A binder for this site on the serine aminopeptidase S33 domain-containing protein from Salinicoccus faces a mixed chemical problem. Aromatic rings sit among lysines, arginines and asparagines on a helical surface, while neighbouring loops expose backbone groups that need partners once water is displaced. The binder is a helical miniprotein of 66 residues. Every structure and effect described here comes from computational prediction, and none has been confirmed by experiment.

The target sequence is: MKIVKPEALNYGSGPRAVMLLHSFTGTVRDMKPLAQHLEQHEYTVHVPSFEGHGMGPEALVQSSPEDWWKNVLDGYDQLKDQGHESIAVGGVSQGGVLALRAAEELDSINGIVAMSVPQGRDVGDINRRVLNYTKNFLKFTGEDDEKIMERVQYYKDNPMESLDDFRKLIDEVHGNLGDIGVPAAVKYGGKDAEAYMDSAKHIYDGISHNEKTLQSYADTGHLMTRGGDQQALFEDTRKFFDSLDWQ

The starting binder is: GLTLRETMAAGFSDMVYIIESSKDREEAKRELAKEFPQLTDDEIDEVVDKYEEIASEDDYEPESSL

Predicted structure:
Amino acid sequence: MKIVKPEALNYGSGPRAVMLLHSFTGTVRDMKPLAQHLEQHEYTVHVPSFEGHGMGPEALVQSSPEDWWKNVLDGYDQLKDQGHESIAVGGVSQGGVLALRAAEELDSINGIVAMSVPQGRDVGDINRRVLNYTKNFLKFTGEDDEKIMERVQYYKDNPMESLDDFRKLIDEVHGNLGDIGVPAAVKYGGKDAEAYMDSAKHIYDGISHNEKTLQSYADTGHLMTRGGDQQALFEDTRKFFDSLDWQ
Amino acid sequence: GLTLRETMAAGFSDMVYIIESSKDREEAKRELAKEFPQLTDDEIDEVVDKYEEIASEDDYEPESSL
């Protein structure tokens, strides 16, 4: 079966630039509804397509957090090359981790929205998501059951090599929250696991900038941009971005 | 263009999440048609049928719960 690499999304031509960062095992489509909402409100929106994503488990397991960070840096540079002096970043799950890292490390970030951010994950926890992704992806795309079982067992015995780097990235980002000197909106789903509420509270408390919010969305699970509260989330996110210093 | 299976591979997370977050099959089909306007009604039925086949298995864990 031919698997086509997902393309980055580039919407709008407005004077305010936003980069939106998708989840682990997800694609740019996680962010598409939010990106379209922002486009309608005079934003330029870029959604990088993370290396190894959207092409099945074989491609995913060959990628790394440094590949995904390079995709963030390339998107950041692209928006700066278009003349944007300030860039806001939003992200969900893995994308939320990378949004926090962007605010910690990049000079032109003027604010962030961090959604469903993990905390304290070990390699085993992350690998369970890889195993579930592998099983569901191969079943959905019509792979033979015997081969699916072989592939899942293989990744159980041979975890994706970069997962320890991903664990370290998560820990480092949480350890450097005091370096975030820009406004931040921290969000979690009311239907998500309690650990994500705990993570969101830790992030909120750790950010040193005084313009910060912490908000739950009662009818929303882990992939917040696709949850029952998505319209409220999109409006809240747009209003937060509207409030940033774009000059 | 892409075959149905190639489209399902590229849209896996989105398609599964749409179906899992919909109240019934008819809502899932409408939302899939919005997000994948290149798919015919028969192709959308095939996508939902495949999901339902997988979701009926004893050890299934929904993507929306991850």

The binder's first helix reaches from the target's N-terminal loop to its Phe137 and Phe140 and on to its Leu223. The third helix also meets target Phe140, and the C-terminal tail runs past target Asn136 and Arg129. Each mutant is made from, and compared with, the baseline, meaning the best design so far. Substitutions always refer to the binder.

The first mutant combines E6Y and K50D. Glu6, in the first helix, rests against target Lys2, and Lys50, in the third, against target Phe140. Predicted affinity is much lower. The model finds no reliable placement for this binder, so there are no new contacts to interpret, and neither substitution can be singled out.

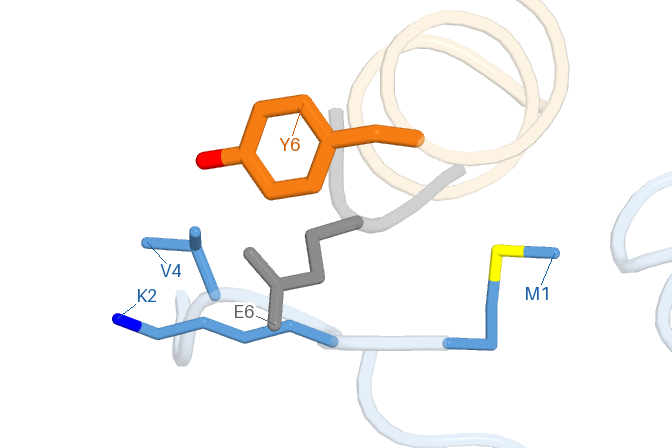
E6Y near target Met1, Lys2 and Val4, with the old side chain gray, the new one orange and the target's residues blue. The close-ups each come from a single predicted structure, whose polar contacts are dashed; the description keeps to bonds found in a majority of the models.

F12D comes with Y51F. Phe12, in the first helix, nestles among target Tyr133, Asn136, Phe137 and Phe140, whereas Tyr51, in the third, only grazes Phe140. By the model, this mutant is far less likely to bind. Again no dependable pose emerges. A carboxylate would plausibly be costly to bury among aromatic rings, though Y51F may contribute.

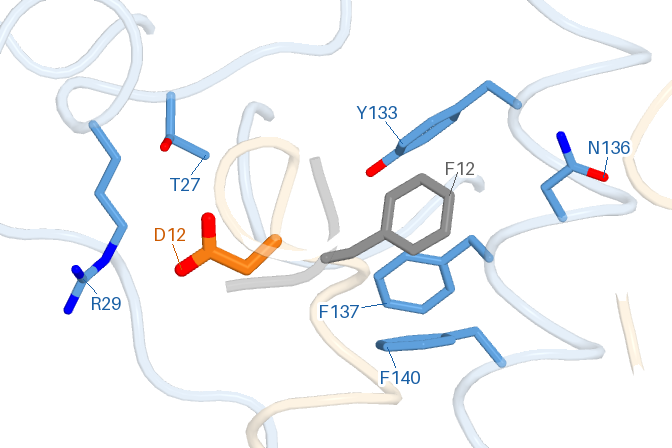
F12D, laid onto the baseline pose, with target Tyr133, Asn136, Phe137 and Phe140.

Two loop aromatics change in F36I and Y60I. Phe36 has no consistent partner, and Tyr60 leans on target Asn136. The pair is predicted to weaken binding. The binder shifts, bringing Ile36 to target Ile3 and Ile60 to target Leu131, Asn132, Lys135 and Val152. Its first helix meanwhile gives up contacts with target Thr25, Phe140 and Leu223, which may outweigh the new packing.

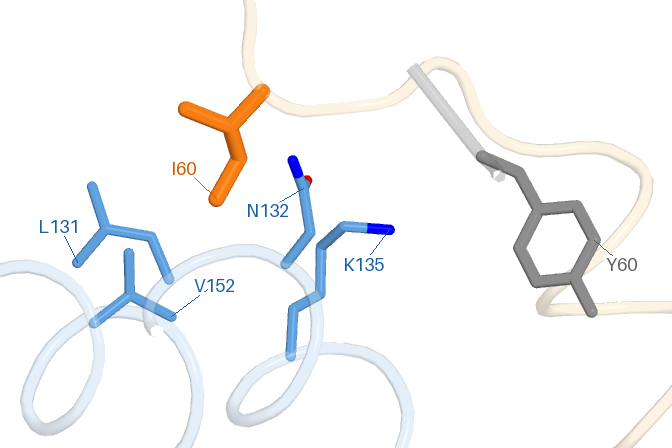
Y60I, with the old binder laid onto the new pose, beside target Leu131, Asn132, Lys135 and Val152.

In the tail, D59G and E63L replace Asp59, which forms a salt bridge with target Lys135, and Glu63, which hydrogen-bonds to target Asn136. The mutant is inferior by the score. Gly59 holds nothing steadily and Leu63 merely brushes target Tyr133. A new salt bridge from binder Glu61 to target Arg128 apparently cannot make up for the missing polar links.

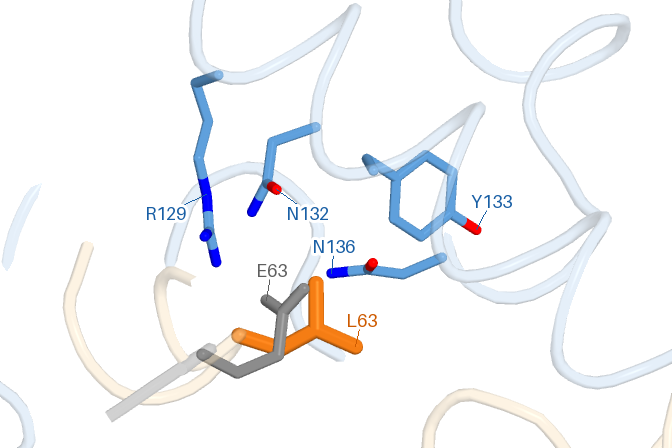
E63L with target Arg129, Asn132, Tyr133 and Asn136.

A10S adds a hydroxyl to the first helix, where Ala10 scarcely reaches target Gly54. This is expected to enhance affinity. Ser10 sits against target Val4 and hydrogen-bonds to its backbone, so the likely benefit is a small polar group satisfying an exposed stretch of loop. A10S is carried forward in the baseline.

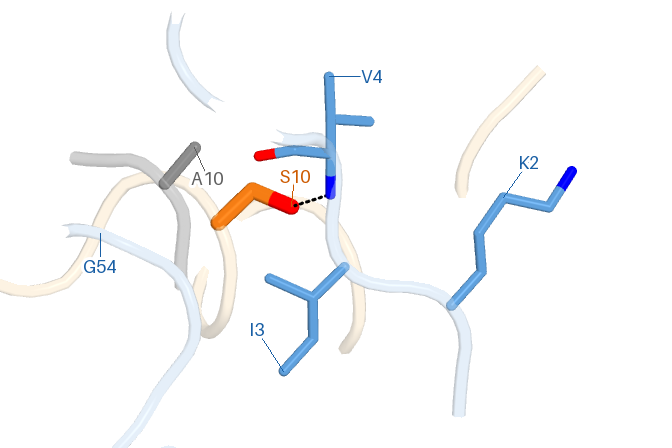
A10S with target Lys2, Ile3, Val4 and Gly54.

S10F then exchanges that serine, bonded to target Val4, for an aromatic ring. Predicted affinity is lower. Phe10 still touches Val4, but its side chain cannot form a hydrogen bond, and binder Ala9 and Asp14 lose interactions with target Ile3 and Thr27, respectively. Bulk seems a poor replacement for the hydroxyl.

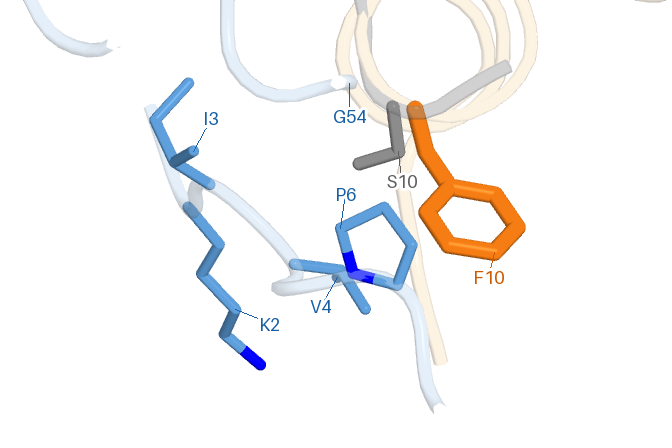
S10F beside target Ile3, Val4, Pro6 and Gly54.

K50Y and L66H alter Lys50, which lies on target Phe140, and the terminal Leu66, which lies on target Arg129 and Asn132 while its backbone bonds to target His222. Together they are expected to reduce affinity. Tyr50 keeps Phe140 and adds target Gly142; His66 keeps Arg129 and His222 but leaves Asn132. Binder Glu61 also loses its salt bridge to target Arg128. A looser tail could be responsible, although the substitutions are not separated.

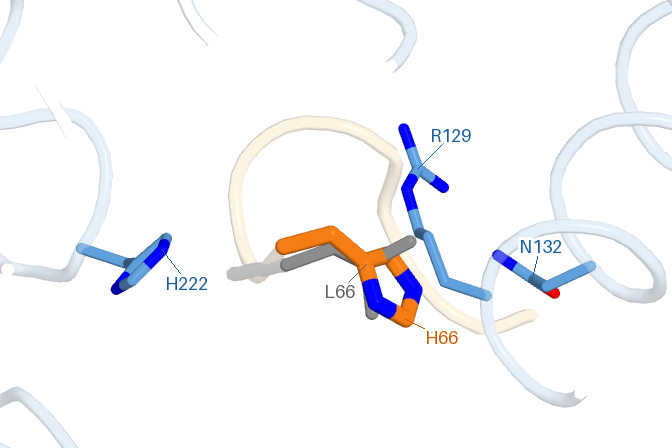
L66H with target Arg129, Asn132 and His222.

E6L changes only Glu6, which in this baseline contacts target Met1 and Lys2 and hydrogen-bonds to the Lys2 backbone. The substitution is predicted to weaken binding greatly. Leu6 hardly reaches Met1, and target Val4 loses both its packing with binder Leu2 and its hydrogen bond from binder Ser10. The glutamate probably holds the target's N-terminal loop in register for its neighbours.

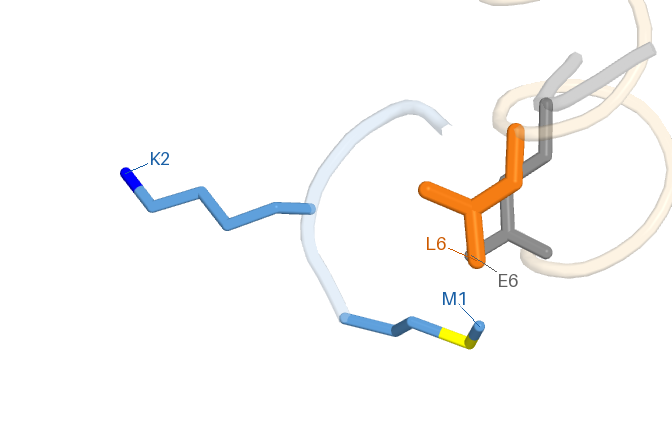
E6L next to target Met1 and Lys2.

F12E and K50N replace the ring lodged in the target's aromatic cluster and the lysine flanking target Phe140. By the score, the result is far inferior. Glu12 retains target Phe137 and Phe140 but loses Tyr133 and Asn136, while Asn50 stays on Phe140 and bonds to its backbone. As with aspartate, a charge at position 12 is the likelier liability.

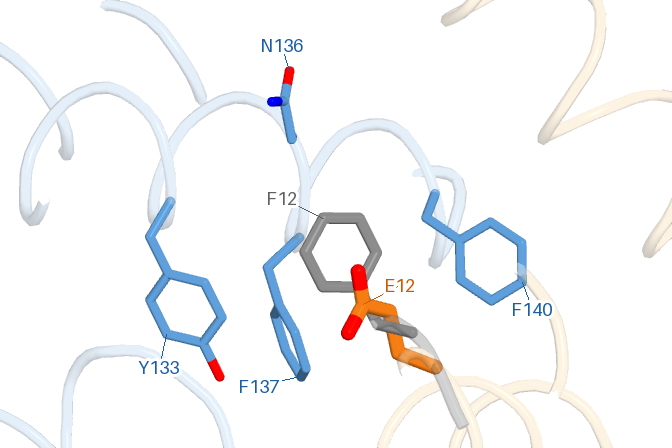
F12E among target Tyr133, Asn136, Phe137 and Phe140.

R5I and A9M fall about a turn apart in the first helix. Arg5 touches target Met1 and hydrogen-bonds to the backbone of target Thr141; Ala9 fits against target Met1, Ile3 and Phe137. Predicted affinity is far lower. Ile5 keeps only Met1, while Met9 retains the alanine's partners and adds Thr141. The cost could come from the lost hydrogen bond, from crowding a space suited to a methyl group, or from both.

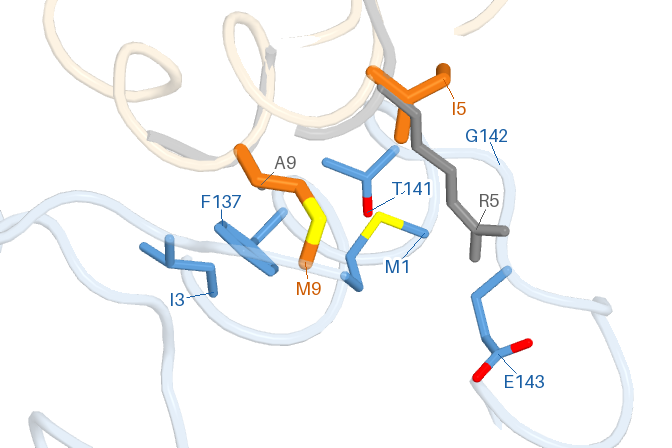
A9M and R5I with target Met1, Ile3, Phe137 and Thr141.

F12L and L66F swap residue types between the aromatic cluster, where Phe12 sits, and the tail end, where Leu66 meets target Arg129 and Asn132. The model rates this mutant much less likely to bind. Both new residues keep their predecessors' partners, so local contacts do not explain the result. Binder Arg5, Ser10 and Ser13 do lose hydrogen bonds to the target backbone, perhaps because leucine seats the first helix differently.

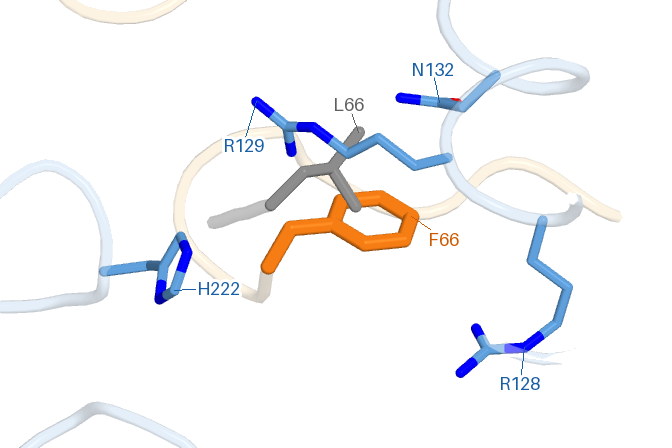
L66F with target Arg128, Arg129, Asn132 and His222.

M8T and S10Y act on the first helix, where Met8 covers target Phe140 and Ser10 bonds to target Val4. A large reduction in affinity is expected. The predicted complex is too uncertain to show contacts. Tyrosine may be too big for position 10, consistent with S10F, but the shorter, branched threonine could also matter.

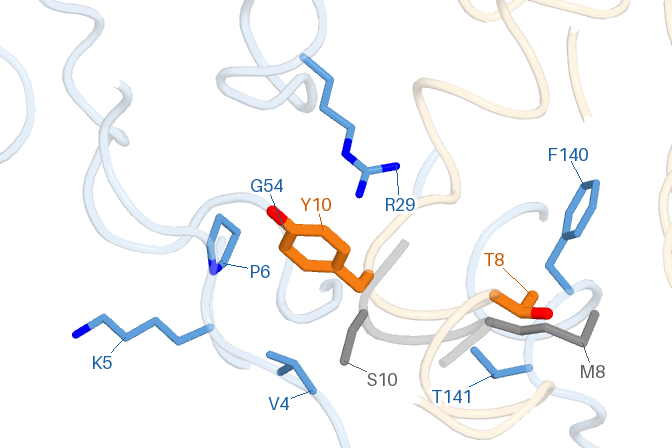
S10Y and M8T with target Val4, Pro6, Gly54, Phe140 and Thr141.

L66W places an indole at the binder's C-terminus, where leucine contacts target Arg129 and Asn132. This is predicted to strengthen binding. Trp66 keeps Arg129, reaches target Phe24 and Arg121, and bonds through its backbone to target Tyr196 as well as His222. A broad, flat ring suits both aromatic and arginine neighbours, which probably anchors the tail. The baseline now carries A10S and L66W.

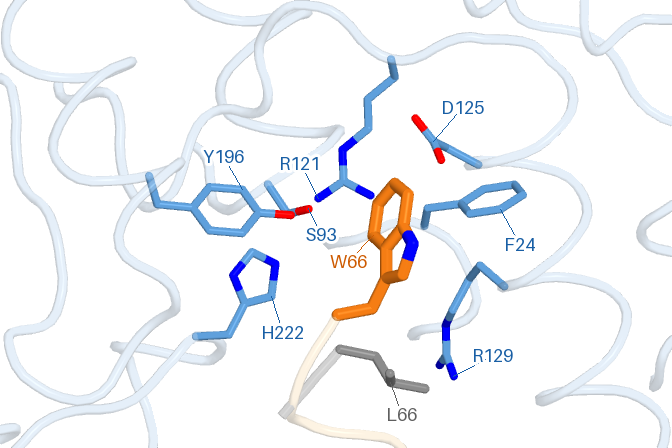
L66W among target Phe24, Arg121, Arg129, Tyr196 and His222.

M15A shortens a first-helix methionine lying on target Phe140, and W66D puts an acid in place of the indole beside target Phe24, Arg121 and Arg129. The mutant is less likely to bind, by the model. The binder moves, Ala15 has no lasting contact, and Asp66 only skims target Asp192, Ala193 and His222. Lost packing at either position could account for this, and the aspartate does not pair with the nearby arginines.

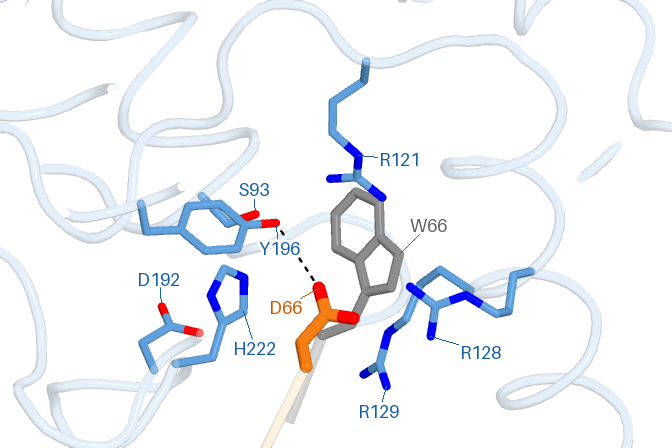
W66D with target Arg121, Arg129, Asp192 and His222.

E63V replaces a tail glutamate that now forms a salt bridge and a backbone hydrogen bond with target Arg129 and also bonds to target Asn136. Predicted affinity is lower. Val63 makes none of these interactions and has only a glancing contact with target Leu223. With the earlier mutant containing E63L, this suggests that the position needs its carboxylate.

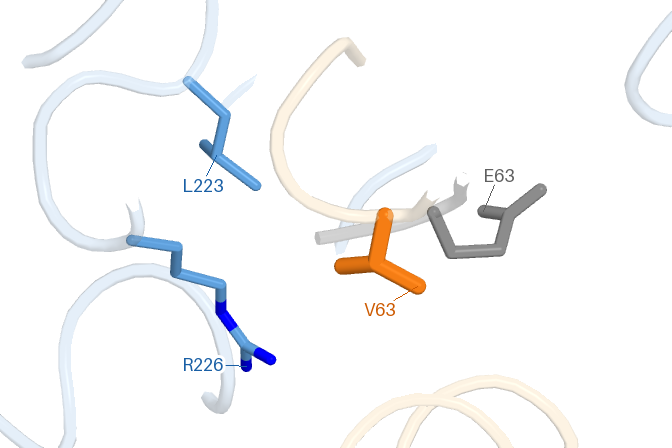
E63V, with the old binder laid onto the new pose, near target Leu223 and Arg226.

R5S and F12V shrink both the arginine bonded to target Thr141 and the phenylalanine in the aromatic cluster. They are expected to reduce affinity sharply. Ser5 touches target Met1 without reaching Thr141, and Val12 keeps target Asn136, Phe137 and Phe140 but loses Tyr133. An underfilled cluster and a missing hydrogen bond are both plausible causes.

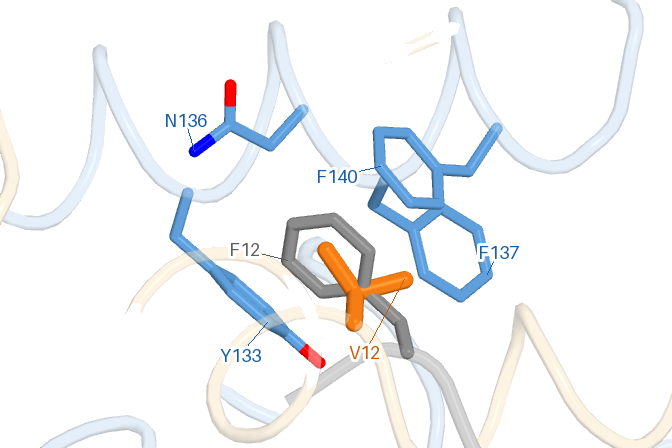
F12V with target Tyr133, Asn136, Phe137 and Phe140.

Y17K is paired with E61V. Tyr17, in the first helix, rests on target Gly26, Asp30 and Leu223, while the backbone of Glu61, in the tail, bonds to target Asn132 and Asn136. This mutant is superior by the score. Lys17 keeps Leu223, forms a salt bridge with Asp30 and hydrogen-bonds to target Ser23. Val61 lies against Asn132 and preserves the bond to Asn136, and binder Ser64 gains a backbone-to-backbone bond with Leu223. Charge pairing at Asp30 is an attractive explanation, but neither substitution is tested alone. Both are kept.

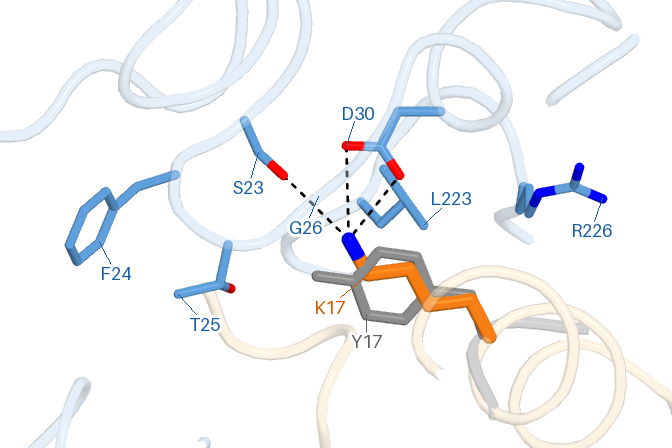
Y17K with target Ser23, Gly26, Asp30 and Leu223.

The best design overall therefore carries A10S, Y17K, E61V and L66W. Its predicted affinity is far higher than that of the start, and its interface is modelled with confidence.

Its sequence is: GLTLRETMASGFSDMVKIIESSKDREEAKRELAKEFPQLTDDEIDEVVDKYEEIASEDDYVPESSW

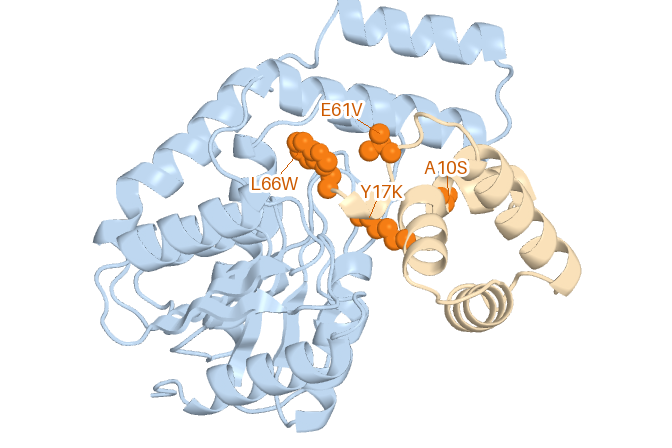
The whole final complex, with the target pale blue, the binder pale orange and the side chains that differ from the start as orange spheres.

The predictions favor a hydrophobic centre with well-placed polar contacts around it. Binder Phe12 fills the cluster of target Tyr133, Phe137 and Phe140, while binder Met8, Met15, Val16, Val47, Lys50 and Ile54 surround Phe140. Every mutant lacking Phe12 has much lower predicted affinity, although each carries a second substitution. Along the target's N-terminal loop, single substitutions support glutamate at binder position 6 and serine at 10, both bonding to target backbone. Paired substitutions also point to keeping binder Arg5 and a small Ala9.

Elsewhere, the model prefers tryptophan at binder position 66, an acid at 63 facing target Arg129, and lysine at 17 facing target Asp30, the last in company with valine at 61. It argues against acidic or smaller side chains at 12, aromatic rings at 10, and hydrophobic replacements for the glutamates at 6 and 63.